User: The target is a DUF6894 domain-containing protein from Sphingomonadaceae.

Target sequence: MPRYYFHVEDGQSYTDLQGTELDDLQAARRQAVRFAGSLLADQPEQFWGAGEWTMNVADEEGRTLFTLSFHASGPAEESKVGDTAHSR

Starting nanobody, numbered sequentially: DVQLVESGGGVVQPGGSLRLSCVASGYTIGNKNVGWYRQAPGKEREKVAHIYFNGYPIYADSAKGRFTISRDESKNTVYLQMNSLRPEDTAAYYCRARDYFSGEEYWGQGTLVTVSS

Co-folded model of the target and the binder:
Amino acid sequence: MPRYYFHVEDGQSYTDLQGTELDDLQAARRQAVRFAGSLLADQPEQFWGAGEWTMNVADEEGRTLFTLSFHASGPAEESKVGDTAHSR
Amino acid sequence: DVQLVESGGGVVQPGGSLRLSCVASGYTIGNKNVGWYRQAPGKEREKVAHIYFNGYPIYADSAKGRFTISRDESKNTVYLQMNSLRPEDTAAYYCRARDYFSGEEYWGQGTLVTVSS
Repeated sequence: MPRYYFHVEDGQSYTDLQGTELDDLQAARRQAVRFAGSLLADQPEQFWGAGEWTMNVADEEGRTLFTLSFHASGPAEESKVGDTAHSR
Repeated sequence: DVQLVESGGGVVQPGGSLRLSCVASGYTIGNKNVGWYRQAPGKEREKVAHIYFNGYPIYADSAKGRFTISRDESKNTVYLQMNSLRPEDTAAYYCRARDYFSGEEYWGQGTLVTVSS
């Protein structure tokens, strides 16, 4: 099974050195969304302190497969974007 | 069946340190969400620290900078290193594991930590 690495930038930098074996990229996408939702719910104050919140999911070669980003805008700025993903 | 067994509690003076262990059997914690909770007499149980499947840790405000959660997959064990202990850290400490897919939740029996001079 492929191994995926879930890195987080949420005011502190966390590098996933262990990785998790998942069936495929679709499974990694689902896991990323569940994880992001859990972190945001568990640490709402952390989100506001971070400025920009991102999760980068990479393969065993360190290549970024996609990125999730969350941010908040003021009244004159865009709404928060909750399910943006990047893959190459 | 699944068991979580906490150990490492005891009596310590303010400023001291303790390391709690949560050993799992019948359940693999290496890719699971695992947390430490505590309950002081007459108070509600509160989250202290949590480690996600990928090793990402979170801490309650009361624990930040003093406590460190970690896991050793080879021993099927989650640790809570508690430094700079204060009397208000006195409580029973419980290990909790949760399987996000099945929704199953497991608790240990607790280990008592007493901080007093």

Advisor: All structures and binding effects discussed here are predicted by computation, not measured in a laboratory.

User: What does G30R + F101L do to the nanobody?

Advisor: It outperforms the start in silico and becomes the working design. In CDR3, Phe101 only grazes the target's Gln31 and Arg34, whereas Leu101 packs against Arg34, perhaps because a flexible aliphatic side chain fits that helix better. In CDR1, Arg30 replaces a glycine with no lasting contact and brings a like charge near the target's Arg3. The binder's Asn31 gains hydrogen bonds to target Thr20 and the Gly19 backbone, while its Tyr56 loses packing on target Val8 and Asp10. Neither substitution can be credited alone.

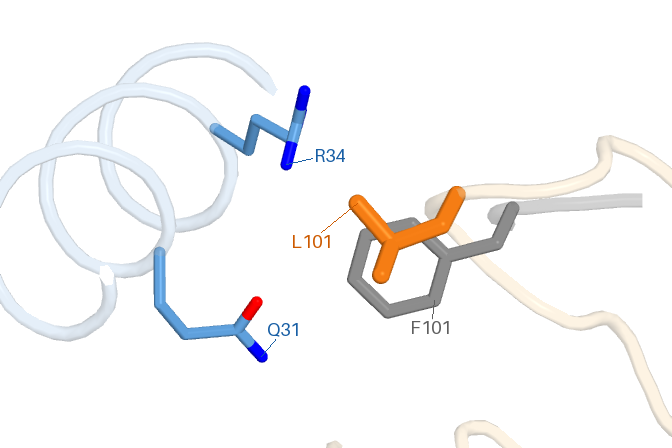
F101L beside target Gln31 and Arg34, with the old side chain gray, the new one orange and target residues blue. In every panel, a dashed line is a polar contact in that particular model; some don't hold up in repeat predictions, and the text doesn't count them.

User: How does N33D fare?

Advisor: This mutant outperforms the working design in silico and takes its place. Neither asparagine nor aspartate at this CDR1 position holds a contact with the target, so the contacts leave the gain unexplained.

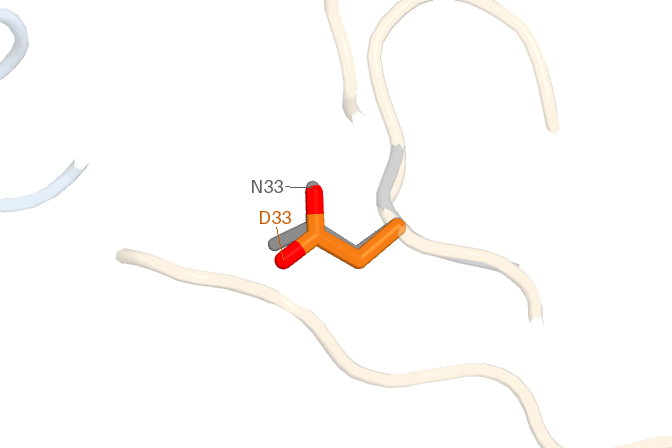
N33D, with no target residue near enough to be drawn.

User: What about Y56K + P57I + Y100L + E105S?

Advisor: In silico it outperforms the working design, and all four substitutions carry forward. In CDR2, Tyr56 hydrogen-bonds to the target's Asp10; Lys56 makes a salt bridge there, plausibly a better match for an acidic partner. It gives up target Phe35 but keeps the backbone bond to Tyr14 and packing on Tyr14 and Leu39. Ile57 loses the proline's contact with that tyrosine.

In CDR3, Leu100 rests on target Arg34 and Phe35, where Tyr100 met Gln31 and Phe35. Position 105 has no stable contact either way. The binder also gains hydrogen bonds from Arg71 to target Gln18 and Arg98 to target Ser38, and Leu101 reaches target Arg30. The credit belongs to the set.

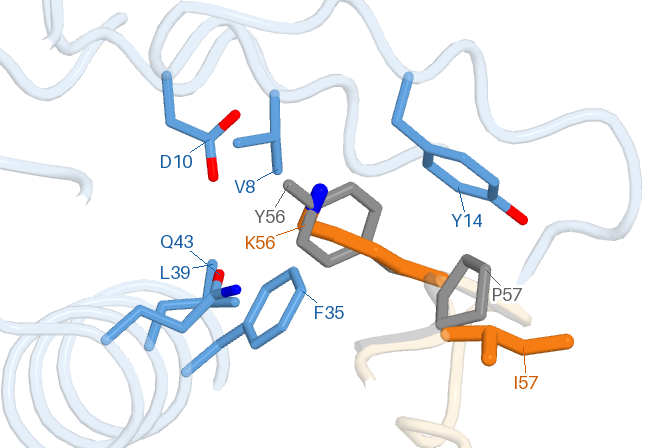
Y56K and P57I with target Asp10, Tyr14, Phe35 and Leu39.

User: And F53L + I58V + L100F + L101I?

Advisor: It underperforms by a wide margin in silico, with no reliable bound arrangement. In the working design, CDR2's Phe53 lies against target Phe6, Thr20, Gln31 and Phe35, and Ile58 against Asp42 and Gln43. Smaller side chains may underfill those sites, though reshaping both CDR3 leucines could matter as much.

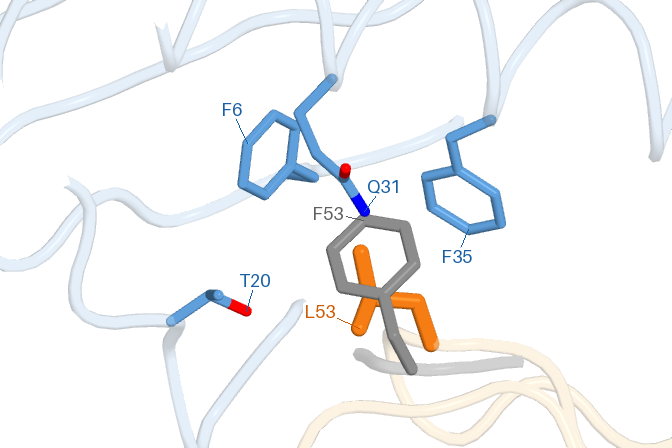
F53L among target Phe6, Thr20, Gln31 and Phe35.

User: What happens with D33E?

Advisor: Glutamate underperforms aspartate in silico, so Asp33 stays. Neither engages the target steadily, yet the binder's Arg98 loses its bond to target Ser38, and Leu101 its packing on target Arg30. The charge is unchanged, so the extra length may disturb neighboring loops indirectly.

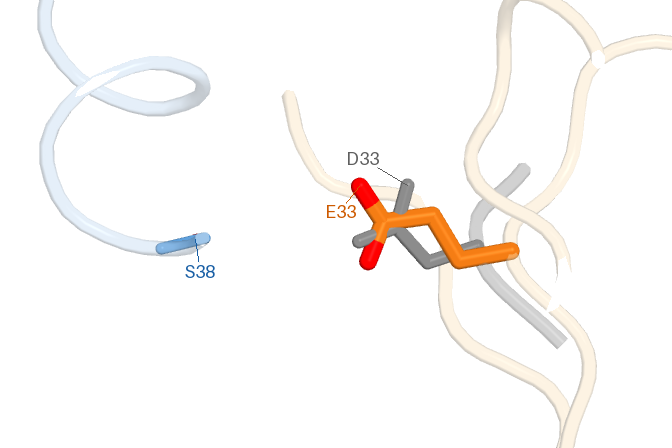
D33E with target Ser38.

User: How does N54R + I58G compare?

Advisor: The pair underperforms badly in silico, and the model cannot place the binder with confidence. CDR2's Asn54 normally hydrogen-bonds to the backbone of target Phe6, bonds to Tyr14 through its own backbone and touches Phe35. Arginine may be too long for that spot, while Gly58 removes the side chain that meets target Asp42 and Gln43. Either could be responsible.

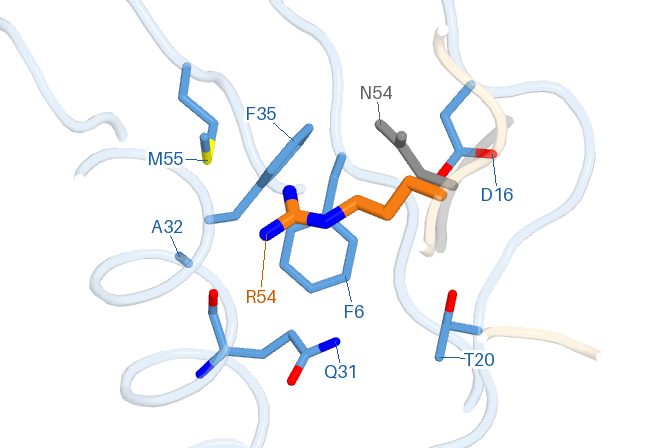
N54R overlaid on the working design's pose, near target Phe6, Asp16, Thr20 and Phe35.

User: What comes of N31K + Y52F + N54Y + I58T?

Advisor: This mutant underperforms the working design in silico, and its pose shifts. Where Asn31 packed on target Thr20, Lys31 forms a salt bridge with Asp16, hydrogen-bonds to Thr20 and the Gly19 backbone, and touches Phe35. CDR2 pays a price, however. Phe52 lacks the hydroxyl that bonded to target Asp42 and moves from Phe35 and Leu39 to Leu39 and Gln43. Tyr54 trades the asparagine's hydrogen bonds for packing on target Val8, Tyr14 and Leu39, and Thr58 moves to target Gln46.

The binder's Lys47 also loses its salt bridge to target Asp42, which now lies near the binder's like-charged Asp33, and Phe53 leaves target Thr20 and Gln31. The new contacts apparently fail to replace the old.

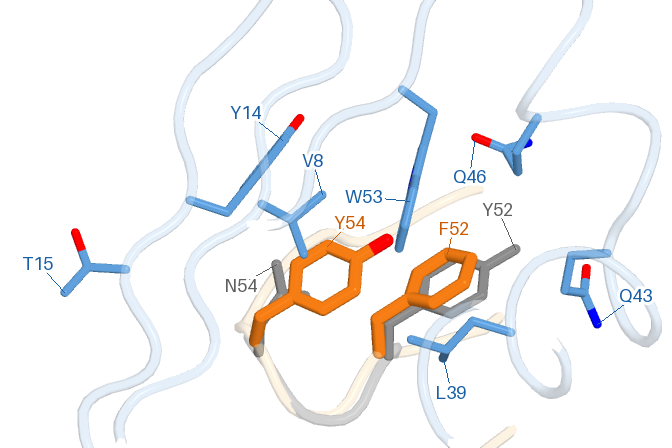
N54Y and Y52F near target Val8, Tyr14, Leu39 and Gln43, with the old binder overlaid on the new pose.

User: What is the result of Y52I + F53Y + I58S + L100I?

Advisor: It underperforms heavily in silico, yielding no trustworthy complex. Ile52 cannot reproduce the tyrosine's hydrogen bond to target Asp42, Tyr53 adds a hydroxyl at a closely packed site, Ser58 offers less hydrophobic surface, and Ile100 branches nearer the backbone than leucine. Their separate costs are unknown.

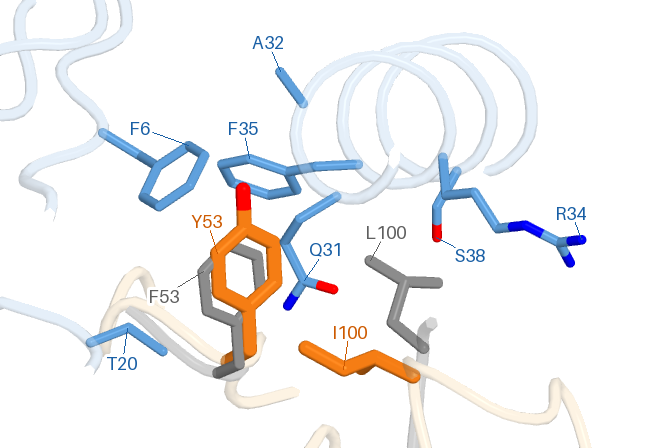
F53Y and L100I overlaid on the working design's pose, near target Phe6, Gln31, Arg34 and Phe35.

User: And N31G + Y52D + F53W + L100W?

Advisor: In silico this one greatly underperforms, and its docking is uncertain. Gly31 removes the side chain that touched target Thr20, and Asp52 would put a negative charge near target Asp42. The tryptophans may also crowd target Phe35, which both positions contact.

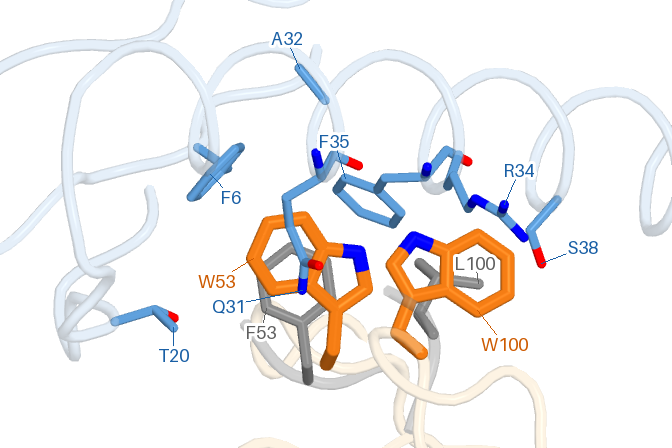
F53W and L100W overlaid on the working design's pose, around target Phe6, Gln31, Arg34 and Phe35.

User: Where does N31K + D33G + N54L + G55D land?

Advisor: It underperforms severely in silico, without a dependable pose. Leu54 cannot make the side-chain hydrogen bond to the backbone of target Phe6. Asp55 replaces a CDR2 glycine whose backbone bonds to target Tyr14, and it brings a negative charge toward an acidic loop. Lys31 and the loss of Asp33 may contribute too.

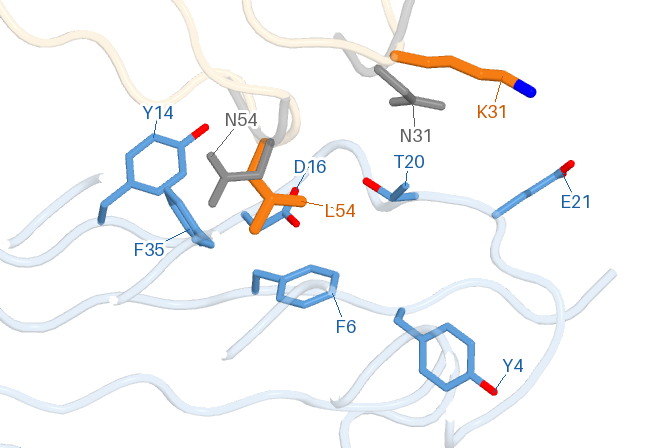
N54L and N31K overlaid on the working design's pose, near target Phe6, Tyr14, Asp16 and Thr20.

User: What does R98Q do?

Advisor: It about matches the working design in silico, and Arg98 is kept. Glutamine at this CDR3 position loses the hydrogen bond to target Ser38 and finds no steady replacement, suggesting that the bond adds little to predicted binding.

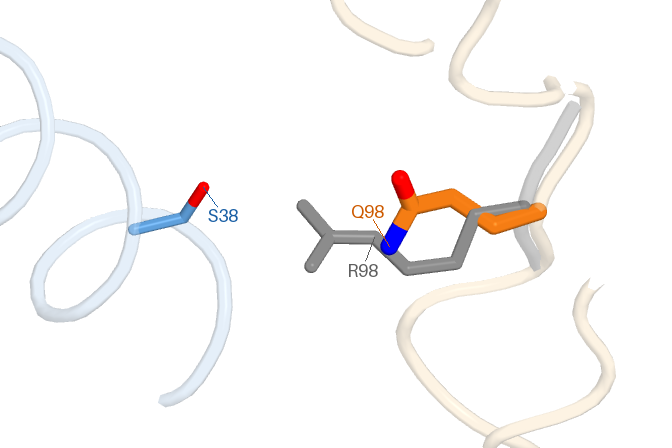
R98Q beside target Ser38.

User: How about G55V?

Advisor: Valine underperforms glycine drastically in silico, leaving no credible pose. As a lone substitution, it shows that this position matters. Gly55 bonds to target Tyr14 through its backbone, so the likely explanation is that a side chain either collides with the target or prevents the turn that CDR2 needs.

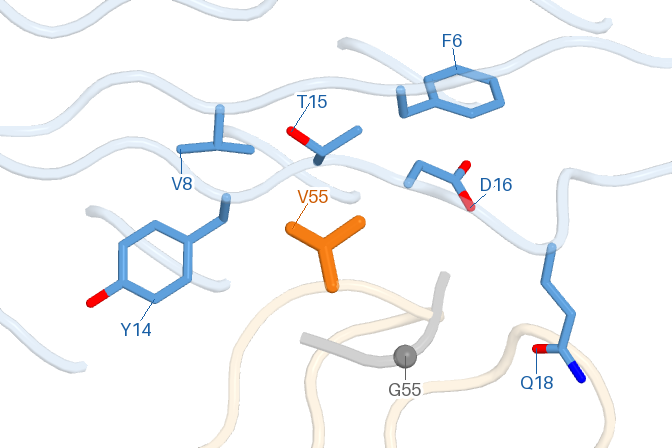
G55V near target Phe6, Val8, Tyr14 and Asp16.

User: What happens with N54V + K56V?

Advisor: The mutant underperforms by far in silico, although it still docks. Val54 packs on target Phe6, Tyr14, Asp16 and Phe35 and keeps the backbone bond to Tyr14, but loses the bond to the Phe6 backbone. Val56 retains only packing on Tyr14, giving up the Asp10 salt bridge, the backbone bond and Leu39. The binder's Tyr52 gains packing and hydrogen bonds at target Ser38. Added packing seems a poor exchange for the lost polar anchors.

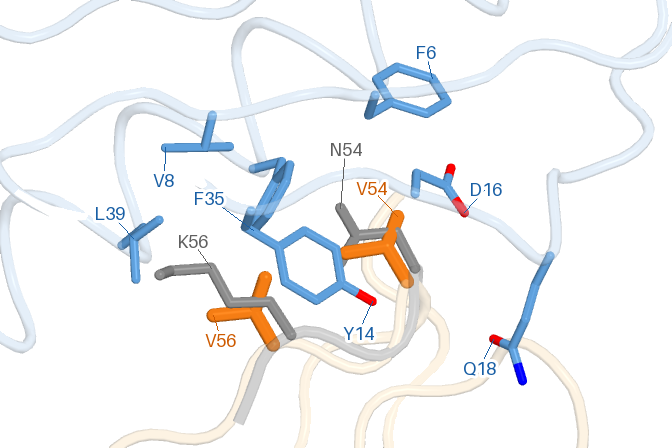
N54V and K56V with target Phe6, Tyr14, Asp16, Phe35 and Leu39.

User: And N31Q + K56V + L100G + L101E?

Advisor: This combination underperforms sharply in silico. Gln31 preserves the binder's packing on target Thr20, but Val56, resting on target Tyr14 and Phe35, forfeits the Asp10 salt bridge. Gly100 and Glu101 make backbone hydrogen bonds to target Arg34 in place of the leucines' packing along the helix, and the glutamate forms no salt bridge despite the nearby arginines. The binder also loses the Asn54 bond to target Phe6, Ile58 packing on target Asp42 and the Arg71 bond to target Gln18, so the damage looks widespread.

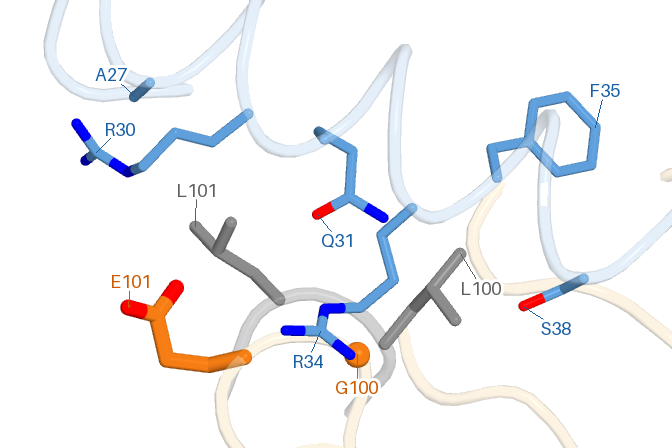
L101E and L100G along target Arg30, Gln31, Arg34 and Phe35.

User: What about F53Y + L100P?

Advisor: It strongly underperforms in silico, and no binding mode is convincing. The added hydroxyl may not fit among target Phe6, Thr20, Gln31 and Phe35, while proline could bend CDR3 away from Arg34 and Phe35. Each replacement of Phe53 comes with a change at position 100, so their effects cannot be separated.

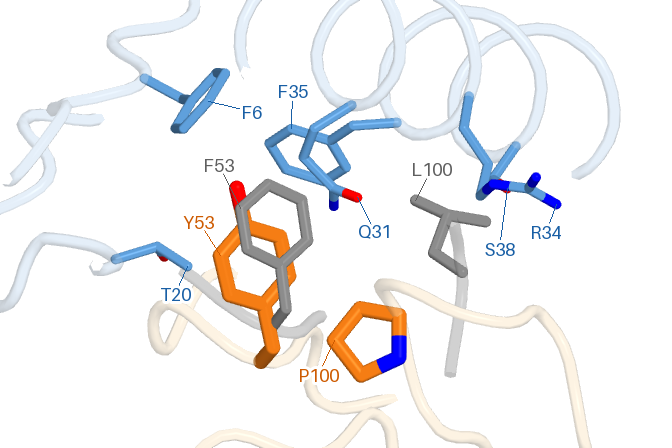
F53Y and L100P near target Phe6, Thr20, Gln31, Arg34 and Phe35.

User: How does Y52F + N54L + G55A + L101W do?

Advisor: In silico it underperforms by a large margin, with its placement unresolved. Phe52 and Leu54 lack the groups that bond to target Asp42 and the Phe6 backbone, Ala55 adds a side chain at the sensitive glycine, and Trp101 adds bulk by target Arg30 and Gln31. Any of these could upset the fit.

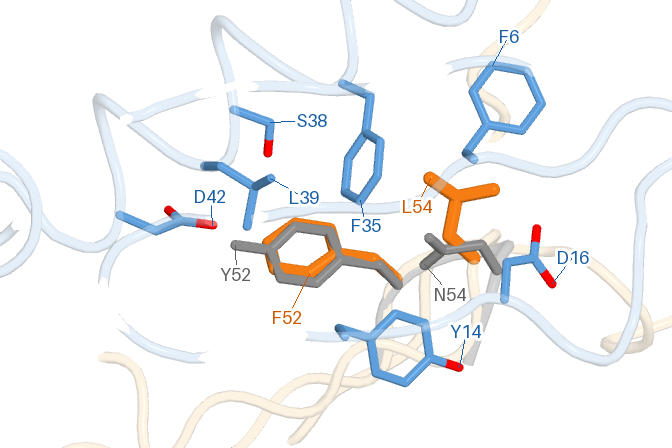
N54L and Y52F overlaid on the working design's pose, near target Phe6, Phe35, Leu39 and Asp42.

User: Which design is best overall, and what does this target want?

Advisor: The best carries G30R + N33D + Y56K + P57I + Y100L + F101L + E105S. It far outperforms the start in silico, and its interface is predicted with confidence.

Final sequence: DVQLVESGGGVVQPGGSLRLSCVASGYTIRNKDVGWYRQAPGKEREKVAHIYFNGKIIYADSAKGRFTISRDESKNTVYLQMNSLRPEDTAAYYCRARDLLSGESYWGQGTLVTVSS

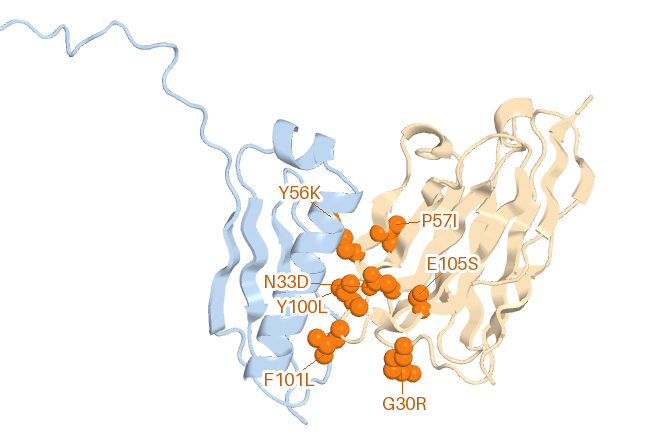
The final complex, with the target pale blue, the binder pale orange and side chains differing from the start as orange spheres.

The predictions favor an interface carried by CDR2. Tyr52 supplies a ring for target Phe35 and Leu39 and a hydroxyl for Asp42, which the framework's Lys47 also engages. Phe53 offers a plain aromatic ring between target Phe6 and Phe35, Asn54 a small amide for the Phe6 backbone, and Gly55 a bare backbone beside Tyr14. Lys56 brings a positive charge to target Asp10, and Ile58 a hydrophobic surface to Asp42 and Gln43.

Outside CDR2, the favored design lays Leu100 and Leu101 along the target's helix from Arg30 to Phe35 and keeps Asn31 against target Thr20. Position 33 prefers aspartate to asparagine or glutamate, while position 98 accepts glutamine.

The clearest thing to avoid is valine at 55, and probably any side chain there. The predictions also disfavor trading CDR2's polar anchors for hydrophobic groups, resizing Phe53 or replacing the CDR3 leucines, though that evidence comes from combined substitutions.